# CsbD minibinder: mutations tried and their predicted effects

The target was the general stress protein CsbD from Flavobacteriaceae; the sequence used may be one domain of it.

Target sequence: MEKSNNPQRSQSNTGLENKWDNIKTSYRQKYPNLTEEDVQFREGEFDDMTQRVAERTNRNRDEVRNEIQNWDDNAYEEE

Starting binder, the first parent: SNLSPRERRRNERRVARRKAFLDLLISDIIAGTASPKQRRNDINIGKRKARRWLAKAVTEEQKEIFRGHLATLQEIAAQ

A model of the two together, with the target as the first chain:
Amino acid sequence: MEKSNNPQRSQSNTGLENKWDNIKTSYRQKYPNLTEEDVQFREGEFDDMTQRVAERTNRNRDEVRNEIQNWDDNAYEEE
Amino acid sequence: SNLSPRERRRNERRVARRKAFLDLLISDIIAGTASPKQRRNDINIGKRKARRWLAKAVTEEQKEIFRGHLATLQEIAAQ
């Protein structure tokens, strides 16, 4: 009897992907070693991008994802 | 403007950071590997921030900086 392998897709990142589009340039100002290529992602590869950013900034992906989710671009701009 | 010296220095640092953001964003758009959708989104984000920062700018020299960014982004968008 073969066990069904139902690959669990990642939960939709649409809201977080849209936020990333807003903040990635500010994010590169905070982490200057990130390149334009580091912060790009192809369709379906947002999680791969966050993993790459984590590696480049010596953090894990959960830390990066949390920082993105909590990023306040207005506070950053006022500094 | 009638800023105190401390307020002037803070405002100058803020404008410098905002200028650096738009300089970096425009450079990334021009050289970029972003998809057409992401490129359009980047242009729109840049225009919104340039308009906002133009409205907030204190000196005429600062306003000219953000007018320049807005004009460049409008020209890129027209291509």

The structures and the binding outcomes below were all computed, the outcomes from predicted interface scores, and none has been measured.

1. The first design carried Phe21Gln, in helix 1 of the binder. It performed level with the parent in silico, so the parent stayed. Phe21 had rested against the target's Thr25, Ser26 and Gln29. Gln21 kept all three contacts and added a hydrogen bond to Ser26. This stretch of the target is polar, which probably explains why a polar side chain of fair length could stand in for the aromatic ring.

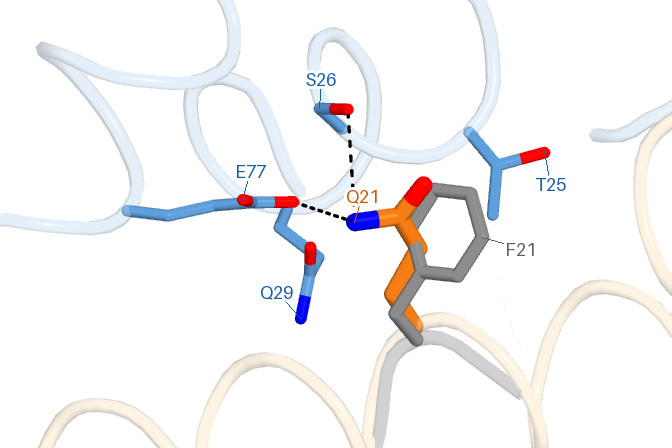
Close-up of Phe21Gln, with the old side chain in gray, the new one in orange and the target's Thr25, Ser26, Gln29 and Glu77 in blue. Only one of the repeated predictions is pictured each time, with dashes for its possible hydrogen bonds; only those that persist from model to model count as bonds in the text.

2. Arg18Gln, also in helix 1, came out even with the parent in the predictions and was not carried forward. The Arg18 side chain had hydrogen-bonded to the backbone of the target's Glu77; Gln18 did the same with the backbone of Tyr76, next door. Elsewhere, the binder's Arg48 gained a hydrogen bond to Asn22, while Arg17 lost the one its backbone had made to Gln29. Because a backbone hydrogen bond does not demand a charged partner, an uncharged side chain was plausibly enough here.

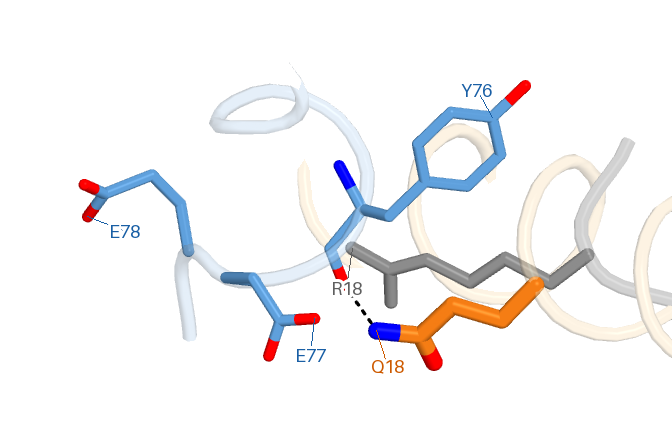
Close-up of Arg18Gln beside the target's Tyr76, Glu77 and Glu78.

3. Two mutations were combined next: Arg14Lys in helix 1 and Asp42Gln in helix 2. The design matched the parent in silico, and the parent was kept. Arg14 had made only slight contact with the target's Glu77 and Glu78, whereas Lys14 lay against Glu78 and formed a salt bridge with it. At the other site, Asp42 had held a salt bridge with the target's Lys24; Gln42 replaced it with a side-chain hydrogen bond to the backbone of Asp21. A gain at one position may have offset a loss at the other, but the pair was not separated.

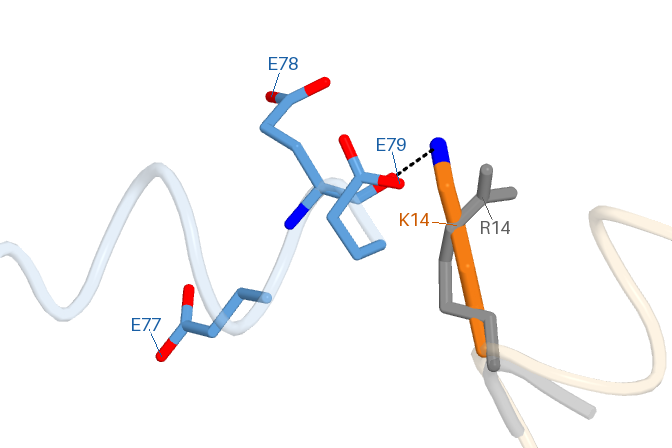
Close-up of Arg14Lys beside the target's Glu77, Glu78 and Glu79.

4. Lys49Glu, in helix 2, underperformed the parent in silico and was dropped. Lys49 had formed salt bridges with the target's Asp73 and Glu77. Glu49 had no lasting contact with the target, as might be expected when a negative charge is turned toward two others. The binder's Arg18 picked up a salt bridge with Glu77 and its Gln38 a hydrogen bond to Asp21, but these gains did not make up the predicted loss.

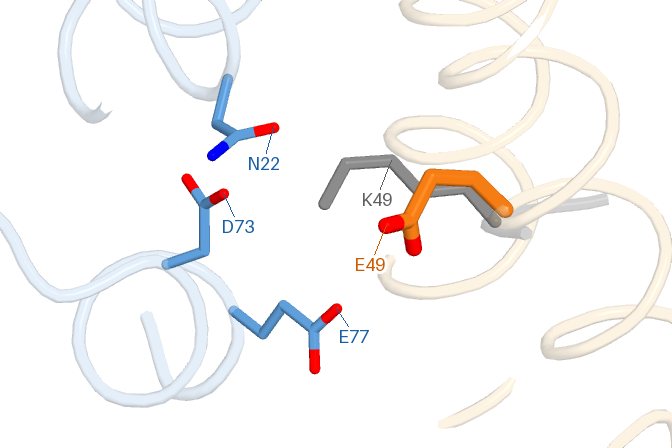
Close-up of Lys49Glu beside the target's Asp73, Glu77 and Asn22.

5. Leu24Tyr, in helix 1, fell far below the parent in the predictions, and the parent stayed. Leu24 had nestled against the target's Thr25 and Arg28. With Tyr24 the model gave no placement that could be trusted, so there are no new contacts to compare. Tyrosine is bulkier than leucine and carries a hydroxyl group, and one or both may have been poorly tolerated.

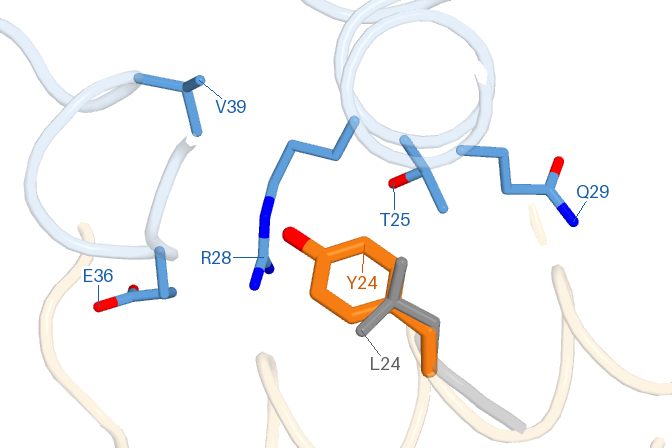
Close-up of Leu24Tyr, laid onto the earlier design's pose, with the target's Thr25, Arg28, Gln29, Glu36 and Val39.

6. Arg14His returned to position 14 in helix 1, this time alone. Its predicted binding was on a par with the parent's, which was retained. Where Arg14 had only grazed the target's Glu77 and Glu78, His14 settled against Glu78 and hydrogen-bonded to it. The closer contact brought no predicted benefit, and the contacts do not show why.

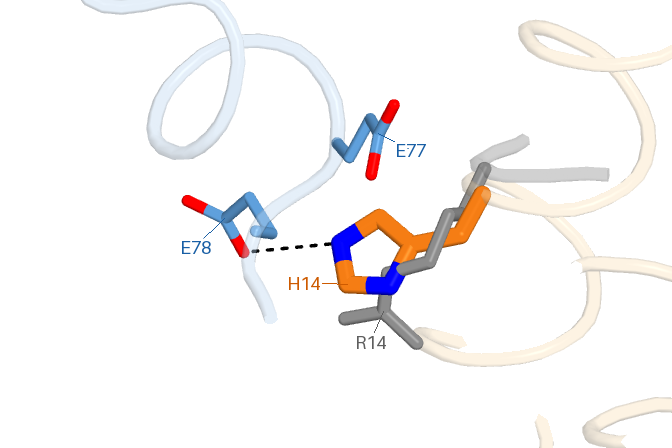
Close-up of Arg14His beside the target's Glu77 and Glu78.

7. Gln38Met, near the start of helix 2, neither gained nor lost ground on the parent in silico and was not kept. The side chain of Gln38 had hydrogen-bonded to the backbone of the target's Phe41. Met38 cannot do that, and lay against Asp21 instead. One modest contact seems to have been exchanged for another.

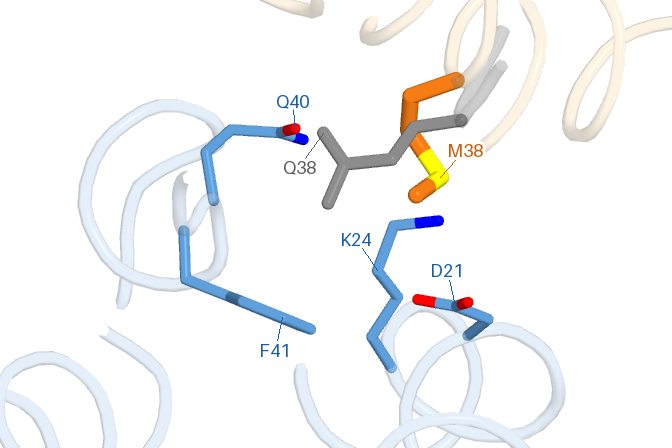
Close-up of Gln38Met beside the target's Asp21, Lys24, Gln40 and Phe41.

8. Leu24Met, in helix 1, underperformed the parent in the predictions, so the parent did not change. Met24 touched the same two target residues as Leu24, Thr25 and Arg28. The contacts therefore do not explain the drop. Methionine is longer and more flexible than leucine, which may have made for a less settled fit.

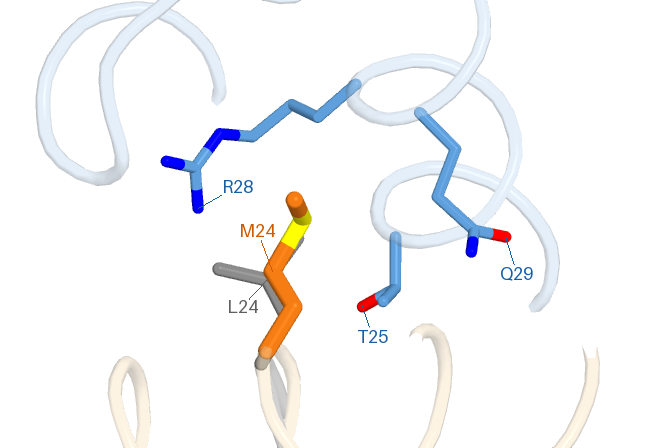
Close-up of Leu24Met beside the target's Thr25, Arg28 and Gln29.

9. Ala20Val and Leu25Ala, both in helix 1, were made together. The design was predicted to bind less well than the parent and was set aside. Neither position mattered much to the listed contacts: residue 20 brushed the target's Gln29 and residue 25 its Thr25, both before and after. The one recorded change was elsewhere, where the binder's Asp42 came near the target's Asp21, two negative charges that would repel. That is a thin explanation, and the two mutations cannot be told apart.

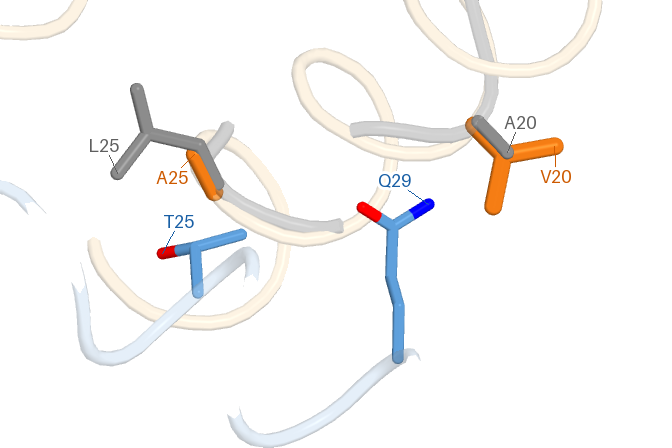
Close-up of Ala20Val and Leu25Ala beside the target's Thr25 and Gln29.

10. Gln38Arg, in helix 2, outperformed the parent in silico and became the new parent. In place of Gln38's hydrogen bond to the backbone of Phe41, Arg38 formed salt bridges with the target's Glu17 and Asp21 and lay against Asp21 and Phe41. A long, positively charged side chain suits this acidic corner, which is the likely source of the predicted gain.

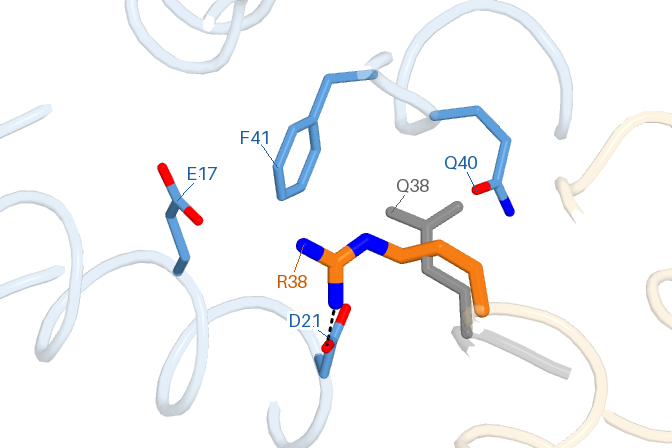
Close-up of Gln38Arg beside the target's Glu17, Asp21, Gln40 and Phe41.

11. Trp53Phe, further along helix 2, was predicted to improve on the parent and replaced it. Both rings rested against the target's Glu77, so the contact at this position was unchanged in kind. Two hydrogen bonds appeared elsewhere: from the backbone of the binder's Thr33 to Glu36, and from the side chain of its Asn41 to Asp21. The smaller ring may simply have fitted better, though the contacts do not settle it.

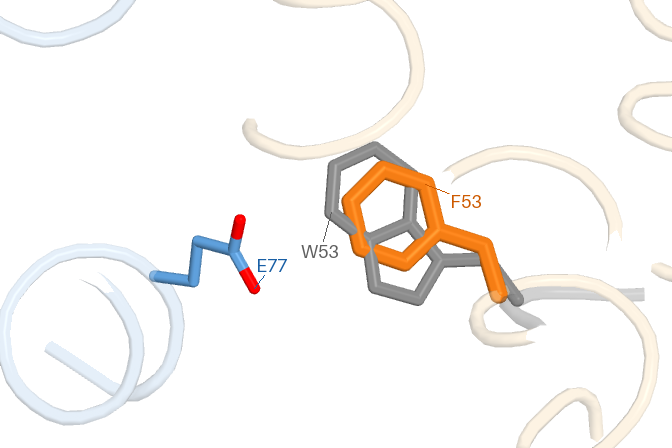
Close-up of Trp53Phe beside the target's Glu77.

12. Arg17Glu in helix 1 was paired with Phe53Trp in helix 2. The design did far worse than the parent in silico, and the parent stood. In the parent, Arg17 lay against the target's Glu77 and Glu79, and its backbone hydrogen-bonded to Gln29; Phe53 touched Glu77. Neither new side chain could be placed with confidence. Phe53Trp alone would have restored the previous parent, which was modelled in a clear pose, so most of the fall probably came with Arg17Glu, which set a negative charge among the target's glutamates.

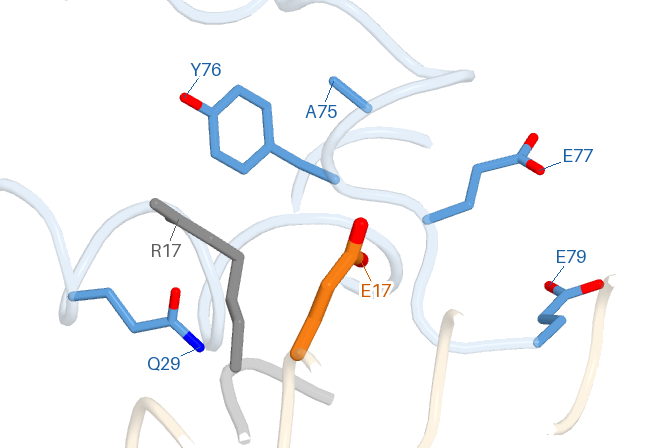
Close-up of Arg17Glu beside the target's Gln29, Ala75, Tyr76, Glu77 and Glu79.

13. Arg10Glu in helix 1 and Arg38Met in helix 2 came as a pair. Predicted binding was about equal to the parent's, and the parent was kept. Arg10 had made only a passing contact with the target's Glu78, and Glu10 made none that lasted. Met38 still lay against Asp21 but gave up Arg38's salt bridge with it and the contact with Phe41. The hydrogen bonds from Thr33 and Asn41 disappeared, as did an unfavorable closeness between the binder's Asp42 and the target's Asp21. That relief may have balanced some of the losses, but the pair leaves the matter open.

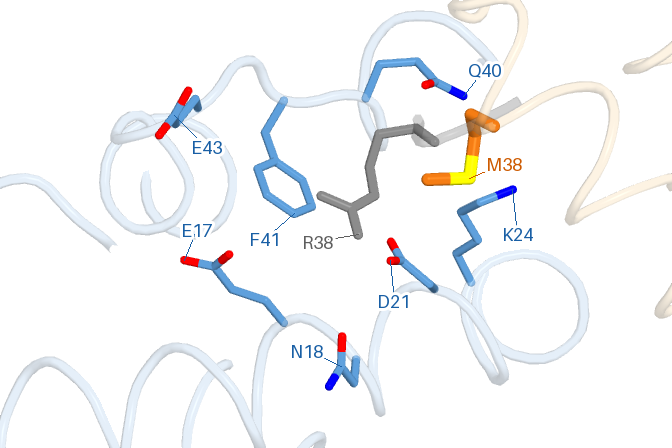
Close-up of Arg38Met with the target's Glu17, Asn18, Asp21, Lys24, Gln40, Phe41 and Glu43.

14. Phe21Ala in helix 1 and Lys56Arg in helix 2 were tested together, and the design underperformed the parent in silico; nothing was carried forward. Ala21 was left with only faint contact with the target's Thr25, Ser26 and Gln29, while Arg56 lost the salt bridge that Lys56 had made with Glu78. The binder's Arg14 and Thr33 also lost hydrogen bonds. Its Leu25 moved against Thr25 and its Lys49 gained a hydrogen bond to the backbone of Asn22, without making up the difference. Alanine's small size probably contributed, but the share due to each mutation is unknown.

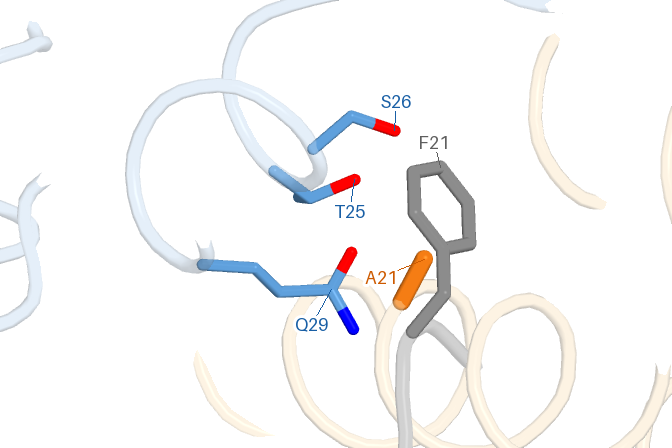
Close-up of Phe21Ala beside the target's Thr25, Ser26 and Gln29.

15. Arg38Glu, in helix 2, was predicted to bind far less well than the parent, which stayed in place. The salt bridge with the target's Asp21 and the contact with Phe41 both vanished, leaving Glu38 just brushing Gln40. The hydrogen bonds from Thr33 and Asn41 went too. A negative charge would be repelled by the acidic residues here, the probable reason for so large a drop.

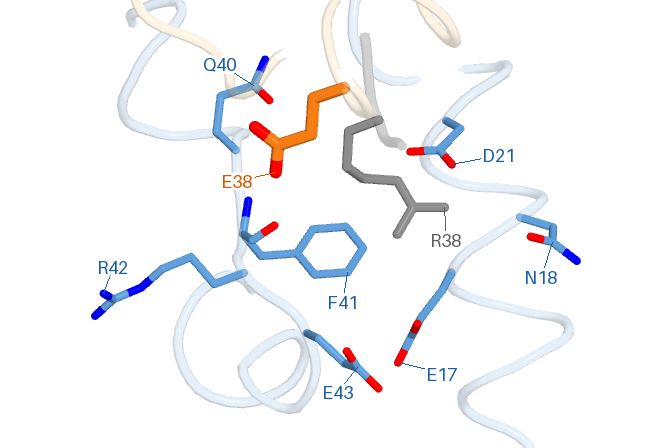
Close-up of Arg38Glu with the target's Glu17, Asn18, Asp21, Gln40, Phe41, Arg42 and Glu43.

16. Arg38Asn changed the same helix 2 position and also underperformed the parent in silico, though less severely than glutamate had. The parent was unchanged. Asn38 made only marginal contact with the target's Gln40 and Phe41, and again the hydrogen bonds from Thr33 and Asn41 were lost. Asparagine is short and uncharged, so it could neither form the salt bridge with Asp21 nor, it seems, reach far enough to replace it.

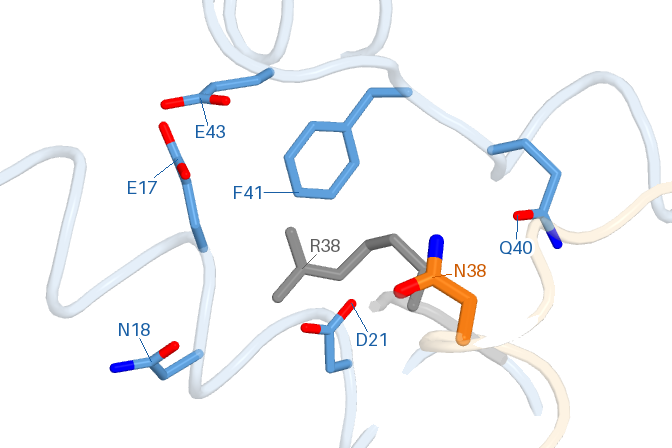
Close-up of Arg38Asn with the target's Glu17, Asn18, Asp21, Gln40, Phe41 and Glu43.

17. Arg38Lys and Arg52Lys, both in helix 2, were introduced together. The design outperformed the parent in silico and took its place. Lys38 kept the salt bridge with the target's Asp21 and added a side-chain hydrogen bond to the backbone of Phe41. Lys52 kept Arg52's salt bridge with Glu77 and gained a hydrogen bond to Asn74. The binder's Arg17 also gained a salt bridge with Glu79 and a hydrogen bond to the backbone of Tyr76, while Asn41 lost its hydrogen bond to Asp21. Both lysines preserved the positive charge, but how much each contributed is unresolved.

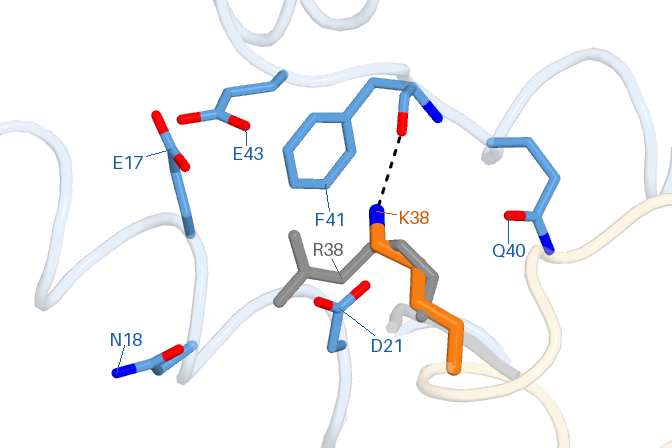
Close-up of Arg38Lys with the target's Glu17, Asn18, Asp21, Gln40, Phe41 and Glu43.

This last design was the best overall, predicted to be far better than the starting binder. It differs from it by Gln38Lys, Arg52Lys and Trp53Phe.

Final binder: SNLSPRERRRNERRVARRKAFLDLLISDIIAGTASPKKRRNDINIGKRKARKFLAKAVTEEQKEIFRGHLATLQEIAAQ

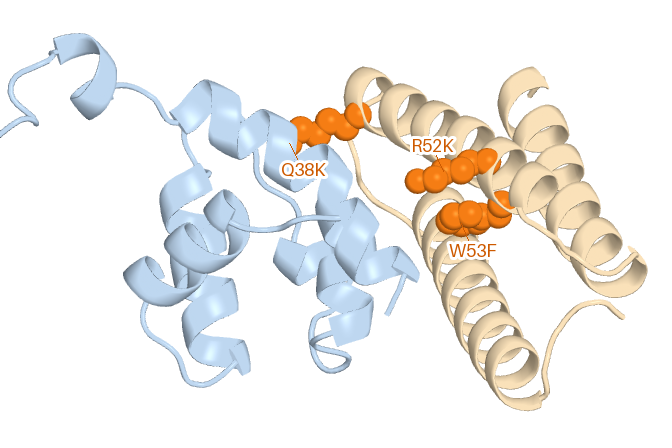
The whole final complex, with the target in pale blue, the binder in pale orange and the side chains that differ from the start as orange spheres.

**What this target wants from a binder**

The predictions favor a binder that answers the target's acidic patches with positive charge. One patch is the C-terminal stretch containing Asp73, Glu77, Glu78 and Glu79, met in the final model by Arg14, Arg17, Arg18, Lys49, Lys52 and Lys56. Glutamate at 49 was predicted to hurt, and at 17 it probably accounted for most of a large loss. Positions 14 and 18 were more forgiving: histidine at 14 and glutamine at 18 each held level.

The other patch lies around Asp21, facing position 38. Arginine was predicted to beat glutamine there, and lysine did better still, though only alongside Arg52Lys. Asparagine and especially glutamate are best avoided. Methionine held level twice, once together with Arg10Glu, so charge is favored at 38 but may not be essential.

Between the patches, Leu24 is best left alone, since both methionine and tyrosine were predicted to weaken binding. Position 21 needs a side chain with some reach: phenylalanine and glutamine performed alike, while alanine did worse in a design that also changed Lys56. At 53, phenylalanine is preferred to tryptophan. Asp28 and Asp42 pair with the target's basic Arg28 and Lys24, and Ile45 rests against Asn22. Asp28 and Ile45 were never varied, and Asp42 was changed only together with Arg14, so their importance remains an expectation.